Q: The target is a bacterial polymerase beta nucleotidyltransferase domain-containing protein: MLTTHEHKALDTLKNVISKKYKLIDFLIYGSKASGKDTEESDIDIMIELEEEGRNVRWDIYNMVAEINVSYGCVISPILFSRRELEDGPMDESPIYRRIAKEGIRI

The starting design is a 63-residue minibinder: MSEEQKEAIEESLTDQFLEFLLAQKEYVEKNGSKSGRSRRLVYEAFEHIGRNVEEQLEELKNQ

Where does it sit?

A: Its first helix lies along target W58, Y61, P77 and M90. Its second passes the target's acidic E40, D42 and D44 and reaches P94. All structures and outcomes here are computed predictions, not measurements.

Q: Binder Q5 touches target P89, A23 touches target W58 and Y61, and A45 has no steady partner. Is Q5T+A23V+A45M predicted to bind more strongly?

A: Yes, it appears to, and it becomes the parent. V23 adds target N62 and M45 reaches target V74, while T5 only grazes the surface. The added nonpolar packing may explain the gain.

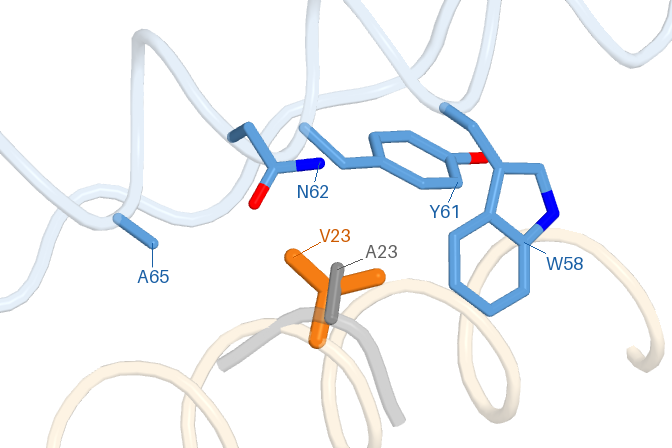
A23V beside target W58, Y61 and N62, with the old side chain gray, the new one orange and target residues blue. Each close-up shows one of several predicted models, with close polar atoms joined by dashes; some don't hold up in repeat predictions, and the text doesn't count them.

Q: Binder Q16 hydrogen-bonds to target Y61 and the L79 backbone, E44 grazes target V74, and H48 hydrogen-bonds to target D44. Does binding rise after Q16H+E44R+H48K?

A: No, predicted binding stays flat, so the parent stays. R44 and K48 form salt bridges with the acidic patch, but H16 loses the bond to target Y61. Gains and losses may cancel.

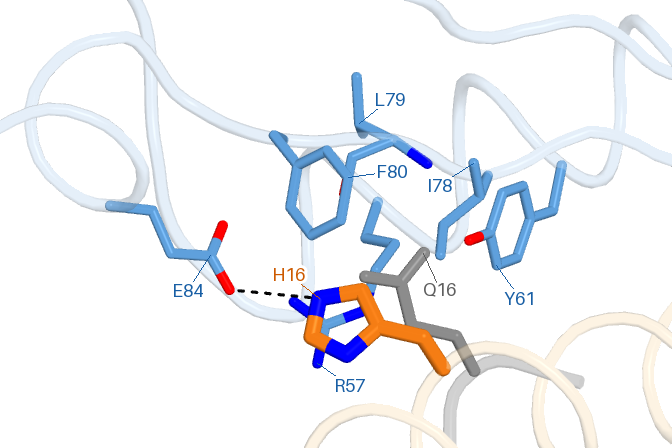
Q16H beside target R57, Y61, I78 and L79.

Q: Binder Y27 rests on target A65, E66 and V69, N52 grazes target D44 and S76, and D15 has no steady partner. Would D15P+Y27L+N52R be worth keeping?

A: No, predicted binding declines sharply. R52 pairs with target D44, but L27 loses target V69, and proline probably disrupts the first helix.

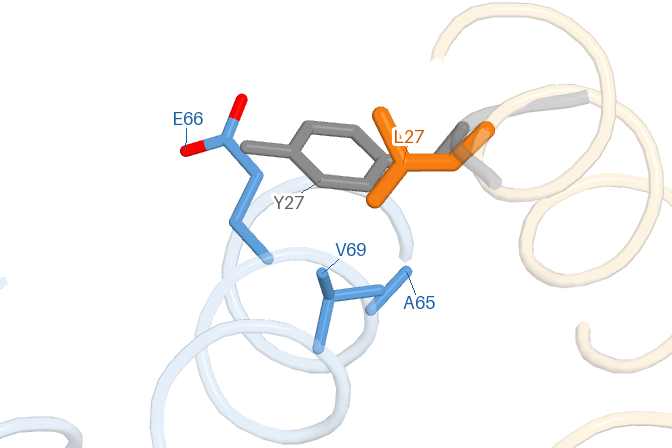
Y27L beside target A65, E66 and V69.

Q: Binder L13 touches target I78, M90 and I95, F20 touches target Y61, V64 and P77, and E44 grazes target V74. Is L13A+F20H+E44D worth it?

A: Not for binding; little change is expected, and the parent stays. A13 loses its contacts, H20 keeps target Y61 and P77, and binder D44 still grazes target V74. Histidine's ring may stand in for phenylalanine's.

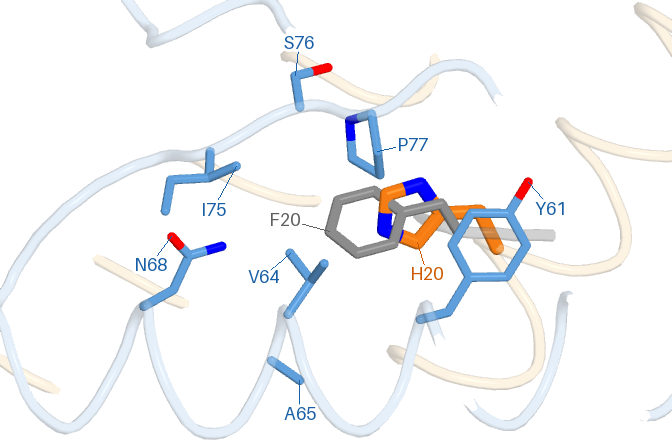
F20H beside target Y61, V64 and P77.

Q: Binder E19 forms salt bridges with target R54 and R57, while E44 only brushes target V74. Is E19R+E44R stronger or weaker than the parent?

A: Stronger, by prediction, and it becomes the parent. R19 gives up both bridges, while R44 pairs with target D42 and bonds to the E40 backbone. A positive charge facing the acidic patch is the likelier benefit, though neither change is isolated.

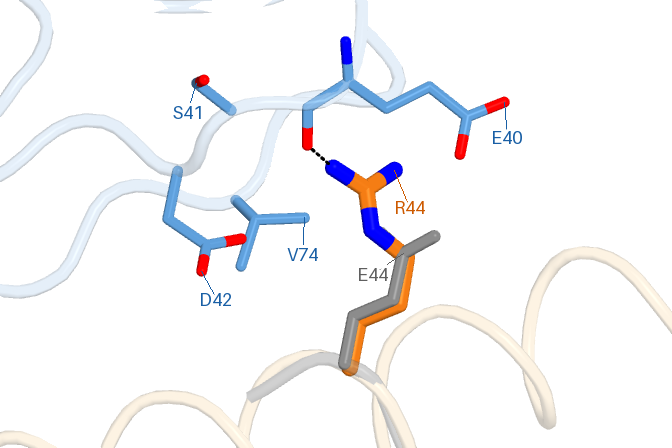
E44R beside target E40, D42 and V74.

Q: Binder H48 hydrogen-bonds to target D42 and D44, and Q56 touches target I95. Is H48K+Q56N predicted to bind more strongly?

A: Yes, it appears to, and both changes carry forward. K48 forms a salt bridge with target D44 and touches D42 and S76, while N56 loses contact. Lysine, more reliably charged than histidine, probably suits these carboxylates better.

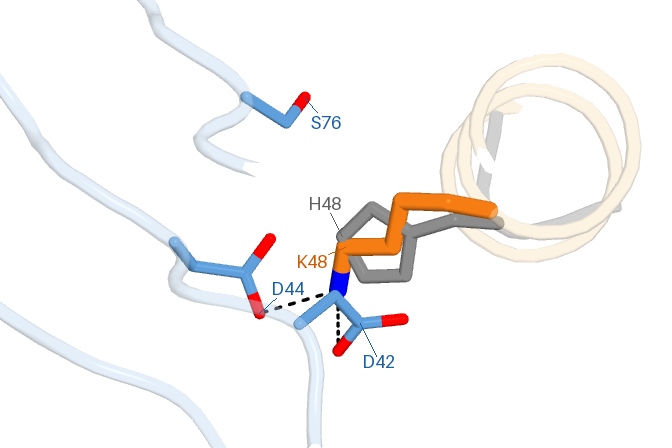
H48K beside target D42, D44 and S76.

Q: Binder S12 grazes target R57 and M90, Q16 bonds to target Y61 and L79, and L41 touches target N68 and V69. Does binding rise after S12D+Q16E+L41E?

A: No, it is predicted to fall steeply. E16 pairs with target R57 but loses the L79 backbone bond, and D12 and E41 make no steady contact. Glutamate lacks glutamine's hydrogen-bond donor, which may matter here.

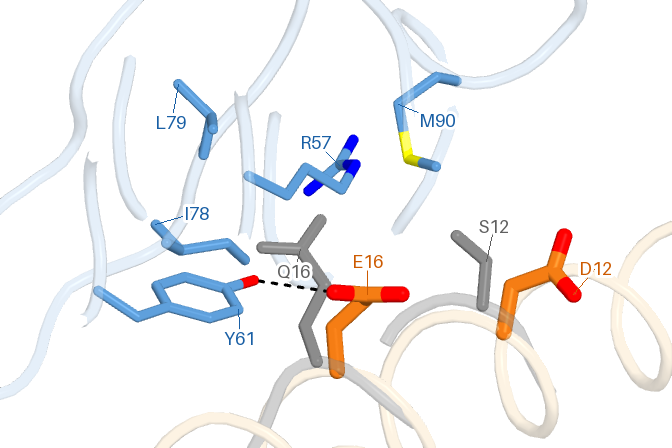
Q16E and S12D beside target R57, Y61, L79 and M90.

Q: Binder Q16 has those same bonds, R19 brushes target Y61, and L22 has no steady partner. Would Q16H+R19E+L22E be worth adopting?

A: No, modelled binding declines. E19 regains target R57 and R54, and E22 touches target W58. H16 bonds to target E84 but again loses Y61, a possible cause.

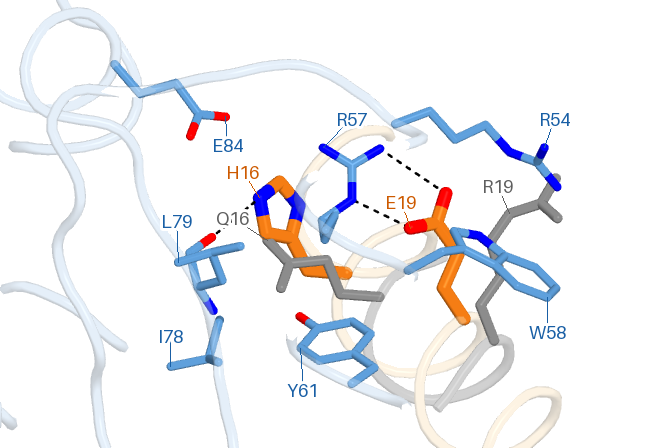
Q16H and R19E beside target R54, R57, Y61 and E84.

Q: I'm thinking about L18G+F20Q. Binder L18 has no steady contact, and F20 sits against target Y61, V64 and P77. Worth it?

A: Probably not; binding is predicted to fall. Q20 hydrogen-bonds to target S76 and the P77 backbone but leaves V64. Losing the ring may cost packing, and glycine may loosen the helix.

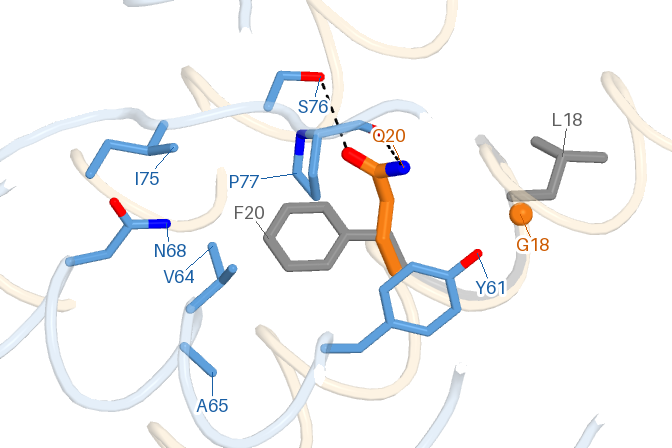
F20Q and L18G, with target Y61, V64, S76 and P77.

Q: Binder V23 touches target Y61 and N62, and L41 touches target N68 and V69. Is V23P+L41R stronger or weaker than the parent?

A: Much weaker in the prediction, and the binder shifts position. P23 loses contact, while R41 reaches target V74 and the S41 backbone. Proline probably distorts the helix.

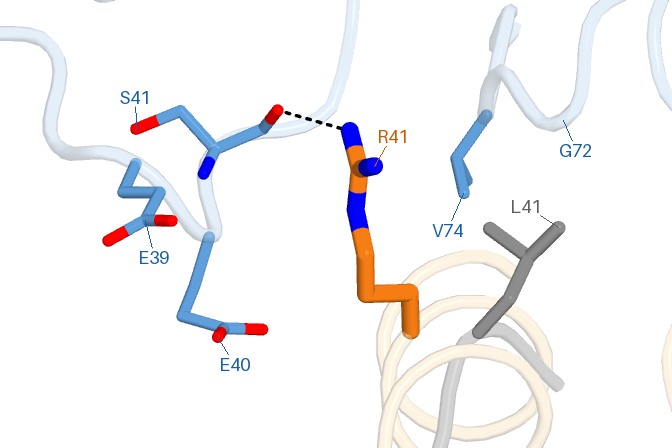
L41R near target S41 and V74, with the old binder laid onto the new pose.

Q: Binder M1 touches target E92, while F20 and Y27 line the target helix from Y61 to V69. Is M1H+F20W+Y27R predicted to bind more strongly?

A: No, it appears far weaker. H1 bonds to target E92, W20 adds target A65, and R27 pairs with target E66 but loses V69. Tryptophan may be too bulky, or the tyrosine's packing may be missed.

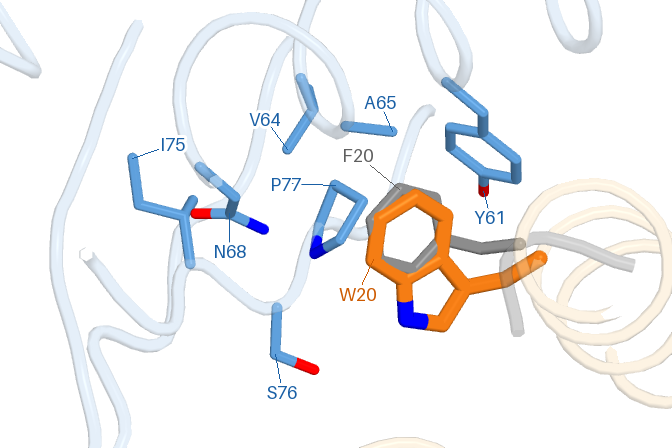
F20W beside target Y61, V64, A65 and P77.

Q: Binder F20 touches target Y61, V64 and P77, and K48 pairs with target D44. Does binding rise after F20N+K48I?

A: No, computed binding falls sharply. N20 loses target V64, and I48 touches target D42 and V74 without a salt bridge. Both the lost ring and the lost charge could contribute.

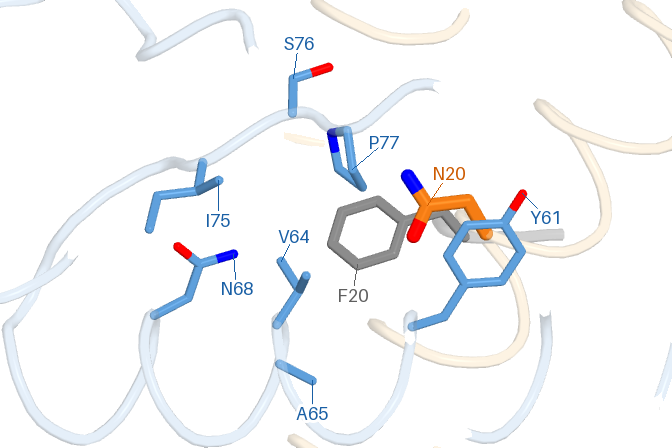
F20N beside target Y61, V64 and P77.

Q: Binder S12 skims target R57 and M90, and E26 has no steady partner. Would S12D+E26A be worth keeping?

A: Not especially; predicted binding barely changes, and the parent stays. A26 remains out of contact. D12 pairs with target R57 but sits near target E84, so repulsion may offset attraction.

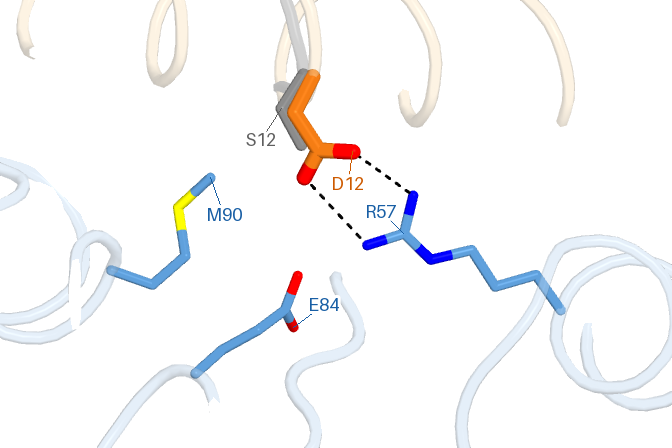
S12D beside target R57, E84 and M90.

Q: Binder E59 touches target P94 and pairs with R98, and F20 still meets target Y61, V64 and P77. Is F20N+E59Y worth it?

A: Probably not; a large drop is predicted. Y59 keeps target P94 without the salt bridge, and N20 again loses target V64. Both F20N mutants fare badly, which implicates that change without isolating it.

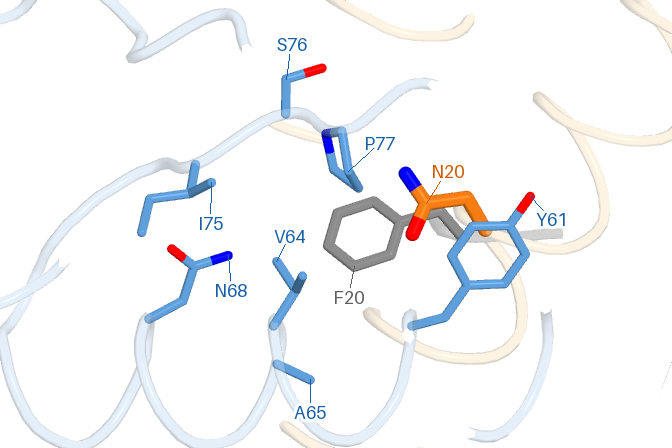
F20N with target Y61, V64, S76 and P77.

Q: Binder L13 nestles among target I78, F80, M90 and I95, Q16 bonds to target Y61 and L79, and K48 pairs with target D44. Is L13M+Q16R+K48E stronger or weaker?

A: Far weaker, by prediction. M13 keeps most of the packing, and R16 pairs with target E84 but lies close to R57. E48 faces target D42 and D44, so like-charge repulsion at both sites is a plausible cause.

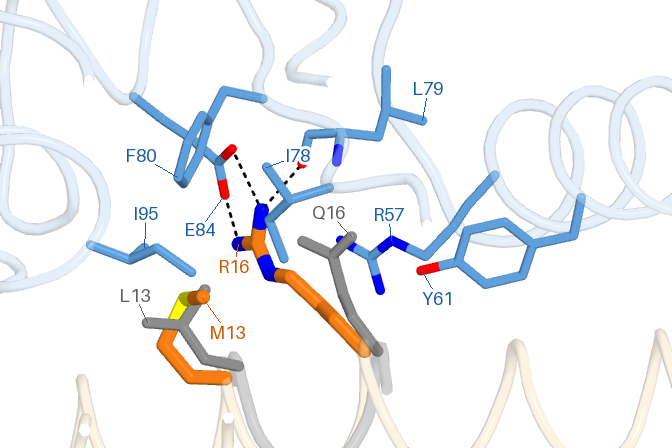
Q16R and L13M beside target R57, I78, E84 and I95.

Q: Binder R19 brushes target Y61, and L41 rests on target N68 and V69. Is R19E+L41T predicted to bind more strongly?

A: No, it appears comparable, and the parent stays. E19 restores the bridges to target R54 and R57, while T41 loses contact. These may cancel, or neither position may matter much.

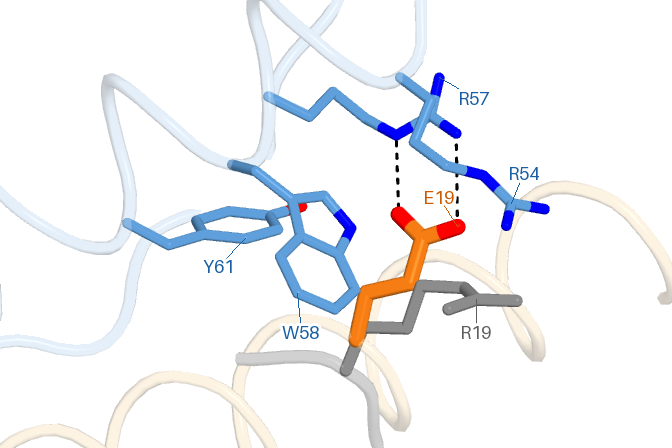
R19E beside target R54, R57, W58 and Y61.

Q: Which design comes out best?

A: The parent carrying Q5T+E19R+A23V+E44R+A45M+H48K+Q56N. It is predicted to bind far better than the start, with a confidently modelled interface. Its sequence is: MSEETKEAIEESLTDQFLRFLLVQKEYVEKNGSKSGRSRRLVYRMFEKIGRNVEENLEELKNQ

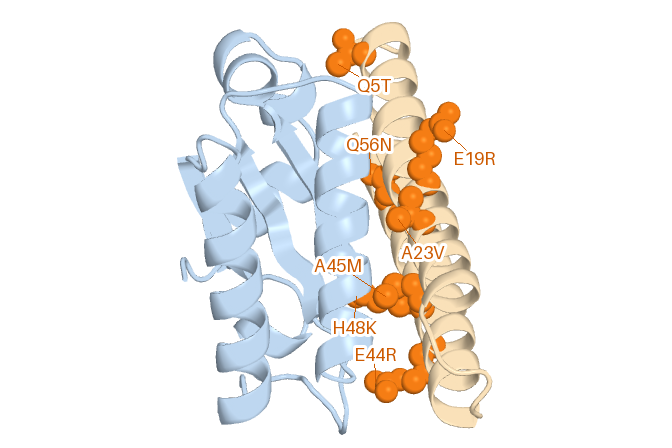
The final complex, with the target pale blue, the binder pale orange and side chains that differ from the start as orange spheres.

Q: What does this target want from a binder?

A: The predictions favor positive side chains at binder positions 44 and 48, facing target E40, D42 and D44. On the first helix they favor glutamine at 16, bonding to target Y61 and the L79 backbone, a medium-sized ring at 20 against target Y61 and P77, and tyrosine at 27 reaching target V69. Nonpolar V23 and M45 extend the binder's packing, while its positions 13 and 19 appear more tolerant.

They disfavor proline or glycine within the first helix, a charge at 16, an amide or tryptophan at 20, and an acidic or nonpolar residue at 48. Every mutant combines several changes, so each preference is an inference.